Target, a KaiC-like domain-containing protein from Halorientalis (possibly a single domain of it): MEPELTAQSVQNHPRALVLASTTDVAADDLCVDLLSSDSPDDQHVLSLSYTRRPTQIVDHWQVAHDSLPASMAIVCPEARTDGEPPDGVHTTHVPTSDLTGASIAVSRYLDRWDGDGEPITVCLNSLTELLRDADRDRVFRFLHTITSRCLAVDATVHAHLDPATQDEQTVATVATLFDAVLRREDDTGWTVRT

Starting nanobody (VHH): QVQLQESGGGLVQAGGSLRLSCAASGHTSSLLLVGWFRQAPGKEREFVGAIRLKRGRTSYADSVKDRFTISRDNAKNTVYLEMNNLKPEDTAVYYCAATSRRNVRRRLPSNYAYWGQGTQVTVSS

A model of the two together, with the target as the first chain:
Amino acid sequence: MEPELTAQSVQNHPRALVLASTTDVAADDLCVDLLSSDSPDDQHVLSLSYTRRPTQIVDHWQVAHDSLPASMAIVCPEARTDGEPPDGVHTTHVPTSDLTGASIAVSRYLDRWDGDGEPITVCLNSLTELLRDADRDRVFRFLHTITSRCLAVDATVHAHLDPATQDEQTVATVATLFDAVLRREDDTGWTVRT
Amino acid sequence: QVQLQESGGGLVQAGGSLRLSCAASGHTSSLLLVGWFRQAPGKEREFVGAIRLKRGRTSYADSVKDRFTISRDNAKNTVYLEMNNLKPEDTAVYYCAATSRRNVRRRLPSNYAYWGQGTQVTVSS
């Protein structure tokens, strides 16, 4: 299934889990499609990033869209800093170990955007990084907090996980927090479970 | 909890103009998007255009772009569809639809929670 059609298949499911290898370029394309609304120039985008630098996130959006969204927020560790962001892009630095600080930063952006009625889309990239460095129960509580905050403001959220880095019970437990699961099938497509 | 009522339909000659109204009542403060759809006999319901209520941003189907205009009167909780240079192929029942959801595909009827009963527009040649 092509990335655009895959994103359309879960449009009525505000919480999506993306299961793919950390090196899979198709997951990057799906990420942008999941973040894209029908109003990309007017929407708000939040990237909670433990992998990509702010400039990479901005560049990846601009490959797909002629302009930046109305606002873009990037919550990332300070080690990811790579210069001054463009106008309309905001960066908040939170250490990887500080899940409470990340939750607060996300909540502040969502609260700021809630009032104007424009689309809000959220990416968490990735649970792979979080599960490596933090206790599984803390990561599950954090994920539950993030997804619940997104639902409260009618935002969509997707999260990335490399299933090869976790036992199947951990993947299954994580999946319970999502309405849809998109799994990478070799080099040819995606399987969607709702 | 939201009711929509279309009005302003009727018979008009080709090249003419018509203005439809979509009046909203009930819990209207939560509405974020109003769309216009139309359905000709034997055809599927198709997207005409939409307006995002907070900022007034509009979008249109290619077949009606530059001929149709959507506007809103906030004081009256009413959305208008101004149709100019009408053609026989514009003949259809016109529906307004609304949603309080922010992340929707505005062209898809299934993404709208509230629907009016429809108003007939007939364009004679």

The site is mostly loops and is rich in acidic residues. It takes in the target's Asp38, Ser39 and Asp42, the stretch from Trp113 to Thr121, the segment from Val153 to Thr156, and a neutral polar patch of Gln8, Gln11 and Asn12. Numbering is sequential along each chain and follows no antibody scheme.

All structures and changes in binding here are predictions, not measurements. Each variant is built on and compared with the parent sequence, meaning the best design up to that point.

## Arg55 to Gln

Arg55, in the nanobody's CDR2, rests against the target's Glu118. With Gln here, the variant scores below the parent sequence and is dropped. No reliable binding pose emerges, so there are no new contacts to inspect. Gln is polar but neutral, and a plausible cost is the loss of positive charge beside an acidic loop.

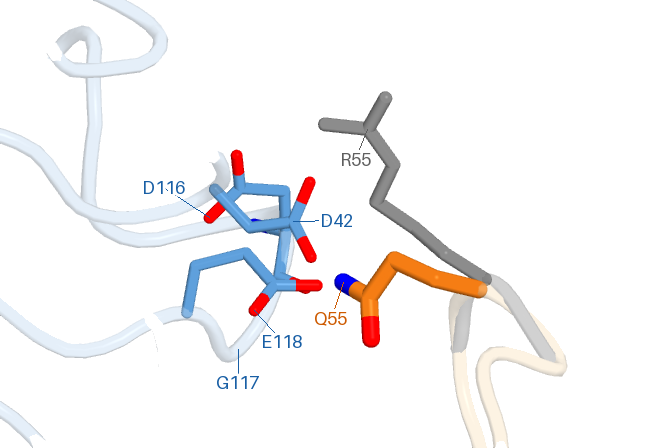
Arg55 to Gln overlaid on the parent's pose near target Asp42, Asp116, Gly117 and Glu118, with the old side chain gray, the new one orange and target residues blue. Here and below, any dashes link polar atoms that lie close in one sampled model; the discussion ignores those that don't recur across predictions.

## Arg57 to Gln

Arg57 of CDR2 forms a salt bridge with target Asp42. Mutating it to Gln lowers predicted affinity and leaves the nanobody's placement uncertain. An amide can hydrogen bond to a carboxylate but cannot pair with its charge, which probably accounts for the drop.

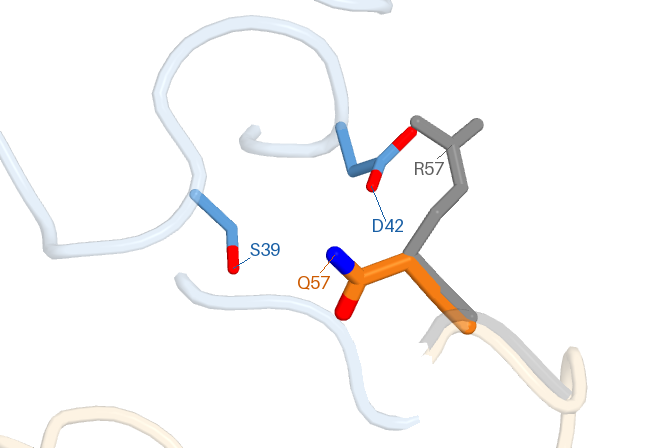
Arg57 to Gln, beside target Ser39 and Asp42.

## Ser100 to Ile

Ser100 in CDR3 only grazes target Asp154. The Ile variant scores about level with the parent sequence, so Ser stays. Ile makes the same marginal contact, suggesting that extra hydrophobic bulk finds little to work with here.

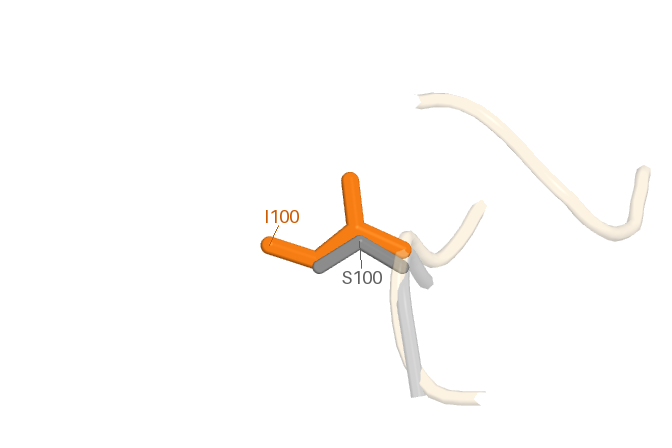
Ser100 to Ile, with no target residue near enough to draw.

## Arg52 to Asn

CDR2's Arg52 hydrogen bonds to target Ser39 and lies against Pro119. The modelled interaction gets weaker with Asn, and no convincing complex results. The shorter, neutral side chain probably cannot span these two target loops.

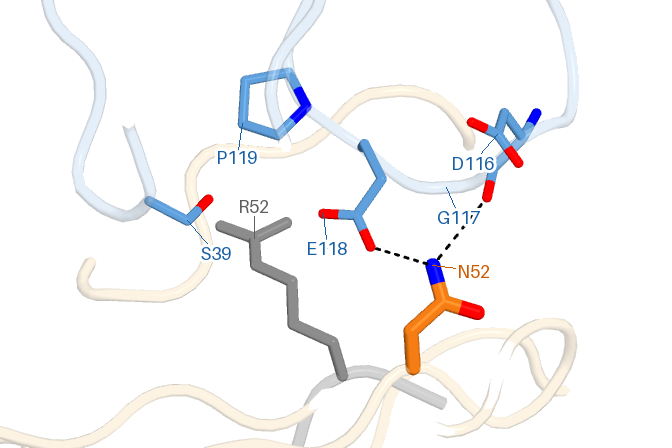
Arg52 to Asn, with target Ser39 and Asp116 through Pro119.

## Arg107 to Ser and Ser110 to Glu

Both mutations are in CDR3, where Arg107 just brushes target Asp38 and Ser110 has no consistent contact. Predicted affinity is much higher, and this variant becomes the parent sequence.

Locally, little changes: Ser107 still brushes Asp38, and Glu110 finds no steady partner. Elsewhere, the nanobody's Arg52 gains a salt bridge to target Glu118, while its Arg105 gives up a salt bridge to target Asp38 and settles against Gln8. Reducing the positive charge in an arginine-rich loop may ease internal repulsion and let it sit differently. Neither mutation is tested alone, so the gain belongs to the pair.

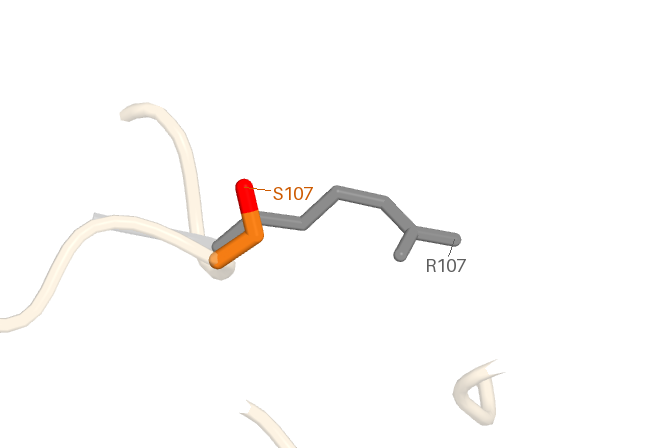
Arg107 to Ser, with no target residue within drawing distance.

## Arg52 to Lys

The nanobody's Arg52 now hydrogen bonds to the backbone of target Gly117, pairs with Glu118 and touches Pro119. The Lys variant scores far below the parent sequence and has no dependable pose. Since Lys keeps the charge, the position seems to need arginine's longer reach or its flat guanidinium group, which donates hydrogen bonds in several directions.

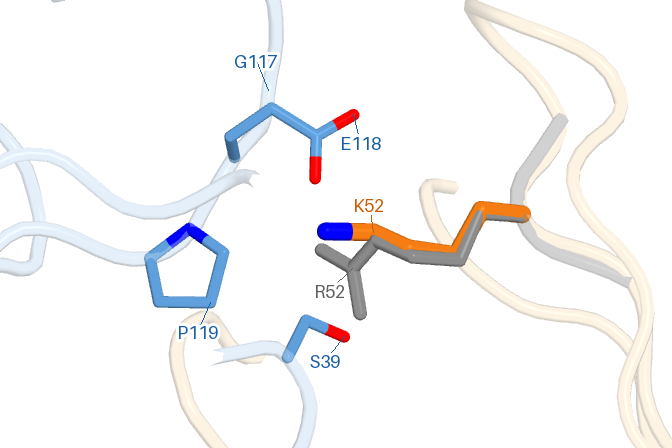
Arg52 to Lys overlaid on the parent's pose, near target Ser39, Gly117, Glu118 and Pro119.

## Arg55 to Tyr

In the current parent sequence, Arg55 of CDR2 both leans on target Glu118 and forms a salt bridge with it. Tyr makes the modelled interaction much weaker, and the binding mode is unresolved. An aromatic ring offers packing surface, but that apparently cannot replace a flexible cation among carboxylates.

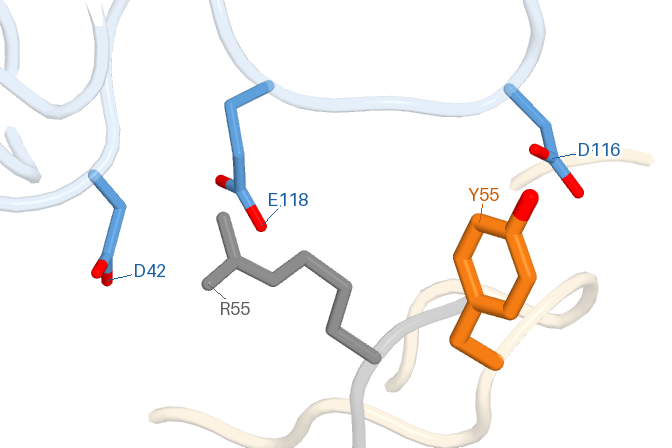
Arg55 to Tyr, near target Asp42, Asp116 and Glu118.

## Arg57 to Tyr

This mutation puts Tyr in place of the CDR2 arginine that pairs with target Asp42. Predicted affinity falls steeply, and the nanobody cannot be placed with confidence. As with Gln, the missing charge is the likely cause, and the rigid ring may also fit poorly.

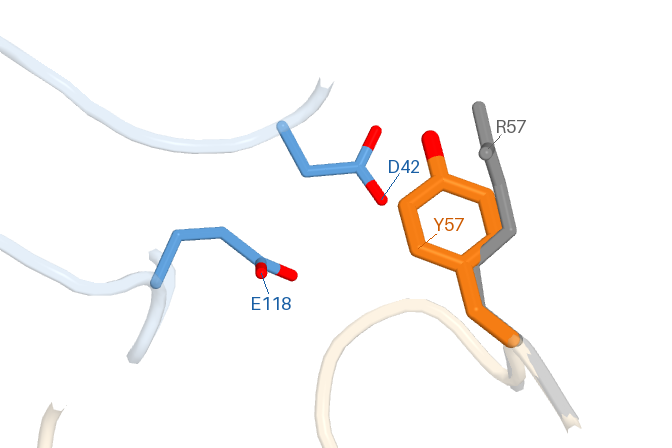
Arg57 to Tyr overlaid on the parent's pose, with target Asp42 and Glu118.

## Arg106 to Ala

Arg106 in CDR3 holds target Asp38 through a salt bridge, packing and hydrogen bonds involving both backbones, and it also hydrogen bonds to Ser39. Cut back to Ala, it scores far below the parent sequence. No trustworthy pose remains. Ala could in principle keep a bond made by its own backbone, so the loss points to the arginine side chain as an anchor.

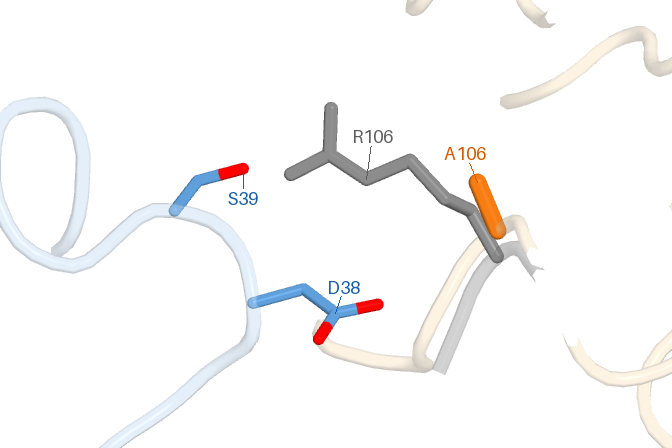
Arg106 to Ala overlaid on the parent's pose, beside target Asp38 and Ser39.

## Asn111 to His

Asn111 of CDR3 makes only glancing contact with target Gln11 and Asn12. With His, predicted affinity is essentially unchanged, and the mutation is not kept. His does press against Gln11 and hydrogen bond to Asn12. The cost of stripping water from these polar groups may cancel what the new contacts offer.

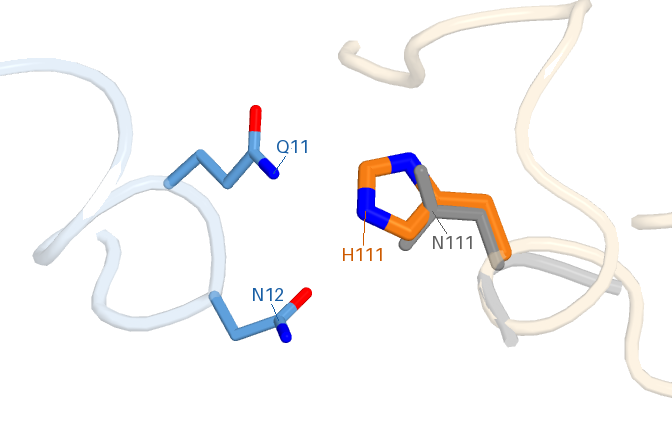
Asn111 to His, next to target Gln11 and Asn12.

## Arg55 to Ser

Here Ser replaces the CDR2 arginine that packs against and pairs with target Glu118. The variant scores below the parent sequence. Ser55 hydrogen bonds to Glu118, and the nanobody's Arg105 loses its packing against target Asp38. A neutral hydrogen bond appears to be an incomplete substitute for the ion pair, in line with the Gln and Tyr results.

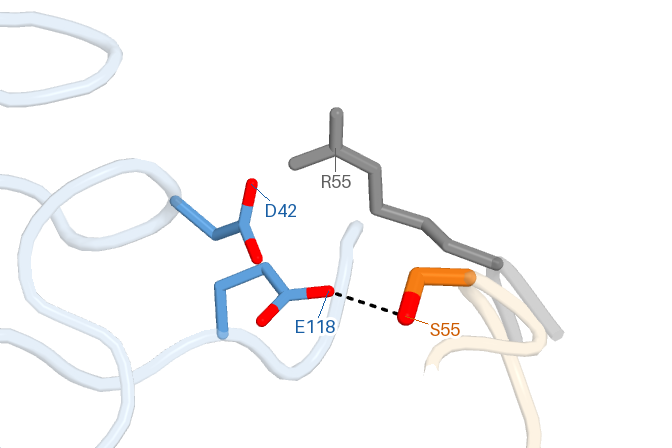
Arg55 to Ser, with target Asp42 and Glu118.

## Asn111 to Ser

CDR3's Asn111, at the fringe of target Gln11 and Asn12, now becomes Ser. The modelled interaction gets stronger, and Ser111 joins the parent sequence. In this variant it merely skims Gln11, so the contacts do not explain the gain. A smaller side chain might suit the loop's conformation better than Asn or His.

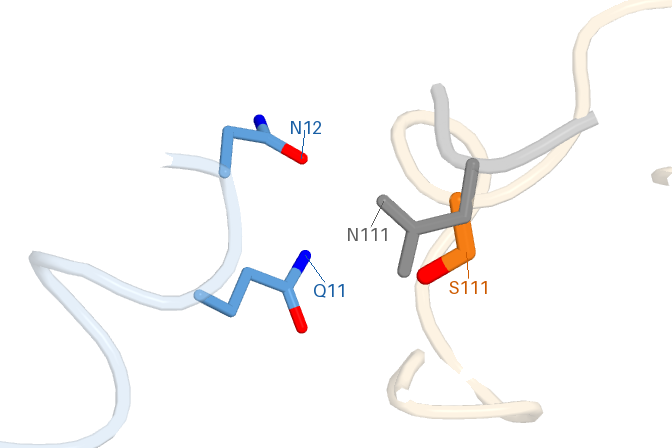
Asn111 to Ser, next to target Gln11 and Asn12.

## Arg52 to Gln and Arg102 to His

Arg52 in CDR2 engages the target's Gly117 backbone and Glu118. Arg102 in CDR3 hydrogen bonds to the backbones of target Asp114, Glu118 and Val153, forms a salt bridge with Asp114, and bonds to Asp154 through its own backbone. It also packs along Gly117 to Ile120.

With Gln52 and His102, predicted affinity is much lower and no clear pose is found. Both replacements are shorter and largely uncharged, so either could be responsible.

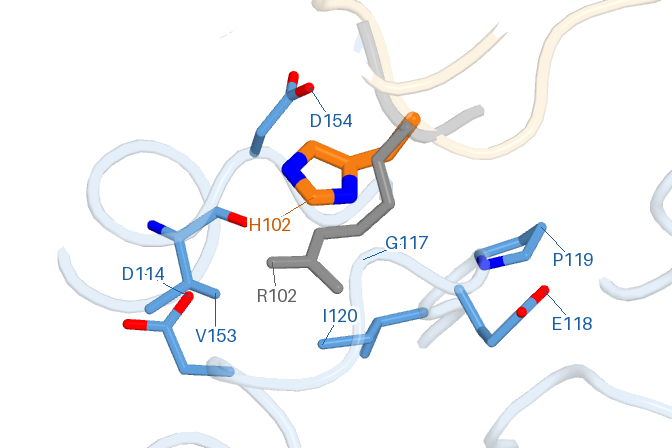
Arg102 to His overlaid on the parent's pose, among target Asp114, Gly117 through Ile120, Val153 and Asp154.

## Arg102 to Ile

This time the nanobody's Arg102 changes alone, in its niche between target Asp114, Glu118 and Val153. The Ile variant scores far below the parent sequence, without a credible docked structure. Backbone carbonyls and a carboxylate call for hydrogen bond donors, and a short, branched hydrocarbon presumably leaves them unsatisfied.

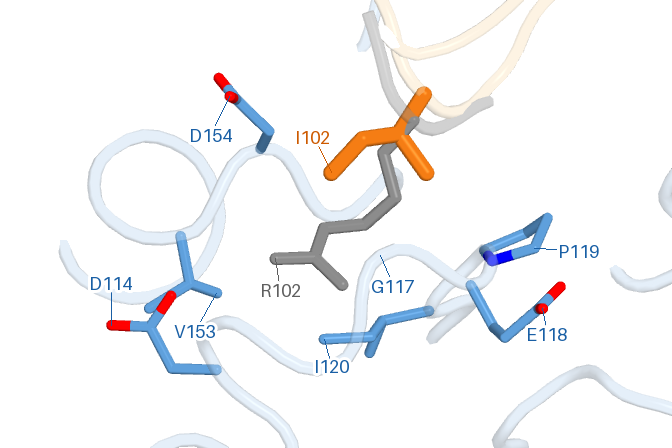
Arg102 to Ile, among target Asp114, Gly117 through Ile120, Val153 and Asp154.

## Arg101 to Asn

Arg101 of CDR3 hydrogen bonds to target Asn12 and to the backbone of Gln11. The modelled interaction gets much weaker with Asn, and the pose becomes unreliable. Asn can donate hydrogen bonds too, so the trouble may be its shorter reach, perhaps along with the lost charge.

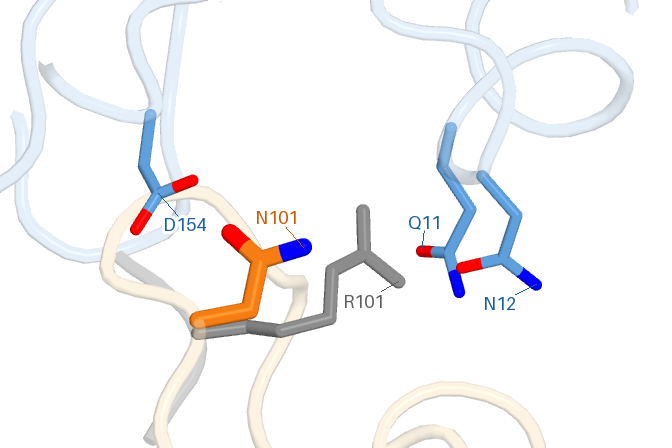
Arg101 to Asn, near target Gln11, Asn12 and Asp154.

## Arg105 to Asn

CDR3's Arg105 lies against target Gln8 and Gln11, hydrogen bonding to the first by its side chain and the second by its backbone. Predicted affinity is lower with Asn. The new residue makes only faint contact with target Gln11 and Asp38, and is probably too short to reach Gln8.

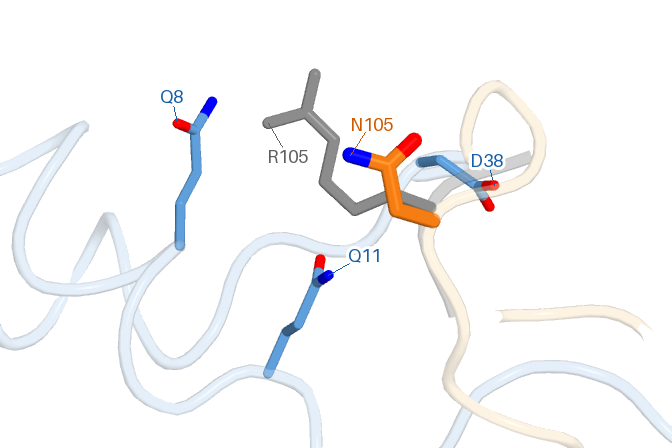
Arg105 to Asn, with target Gln8, Gln11 and Asp38.

## Lys54 to Trp and Arg57 to Lys

In CDR2, Lys54 hydrogen bonds to the backbone of target Gly115 and touches Asp116, while Arg57 pairs with target Asp42. The double variant scores below the parent sequence.

Trp54 rests on target Asp116 and Glu118 without the Gly115 bond, Lys57 keeps the salt bridge, and the nanobody's Arg102 gains a bond to the Asp116 backbone. Trading a cation for a large ring on an acidic loop could be the cost, but its effect cannot be separated from that of Lys57.

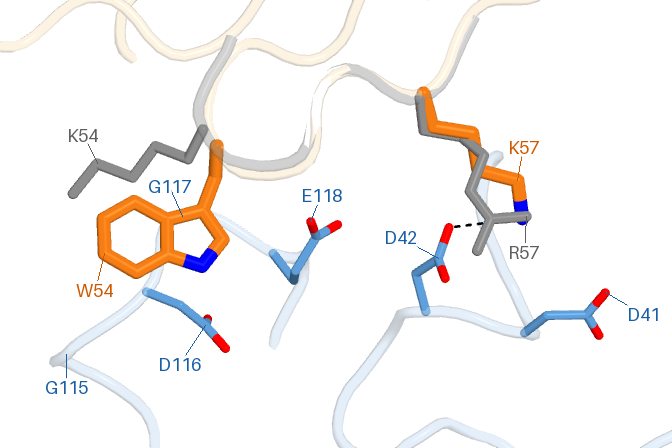
Lys54 to Trp and Arg57 to Lys, near target Asp41, Asp42 and Gly115 through Glu118.

## Leu32 to Ile

Leu32 in CDR1 sits against target Gly117. Predicted affinity is higher with Ile, and the mutation is kept.

Ile32 covers the same glycine, but the CDR2 contacts shift. The nanobody's Lys54 gains packing against target Gly117, its Arg55 meets Asp116, and its Arg57 hydrogen bonds to Ser39. In exchange, it loses the salt bridges from Arg52 to Glu118 and Arg55 to Asp42, and the bond from Lys54 to Gly115. Branching closer to the backbone may subtly reseat the target loop, though these trades give no clear explanation.

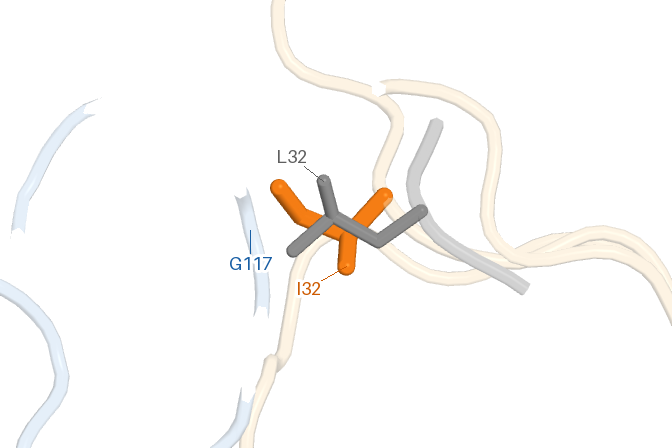
Leu32 to Ile, against target Gly117.

## The best design and what the target wants

The best design overall is: QVQLQESGGGLVQAGGSLRLSCAASGHTSSLILVGWFRQAPGKEREFVGAIRLKRGRTSYADSVKDRFTISRDNAKNTVYLEMNNLKPEDTAVYYCAATSRRNVRRSLPESYAYWGQGTQVTVSS

It carries Leu32 to Ile, Arg107 to Ser, Ser110 to Glu and Asn111 to Ser. It scores far above the starting nanobody, and its interface is predicted with confidence.

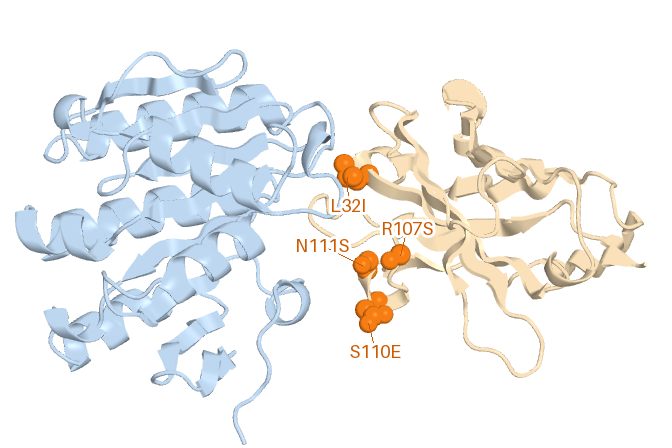
The whole final complex, with the target pale blue, the nanobody pale orange and side chains that differ from the start as orange spheres.

The predictions favor long, positively charged hydrogen bond donors facing this target's carboxylates and exposed backbone. In CDR3, that means Arg102 reaching between target Asp114, Glu118 and Val153, Arg106 on target Asp38, and Arg101 and Arg105 at the target's Gln8, Gln11 and Asn12 patch. The nanobody's Asn103 also bonds to the backbones of target Ile120 and Asp154, though it is never mutated. In CDR2, they favor Arg52 and Arg55 along the target loop around Glu118, and Arg57 on target Asp42.

Shorter, neutral or aromatic replacements for these arginines are the thing to avoid. Every one tried lowers predicted affinity, and at position 52 even Lys does. The computed gains come from the nanobody's lightly engaged positions: Ile32 over target Gly117, a small Ser at 111, and the pair of Ser107 and Glu110. Positive charge appears to pay where it has a specific partner, and the residues around those contacts offer the most room for tuning.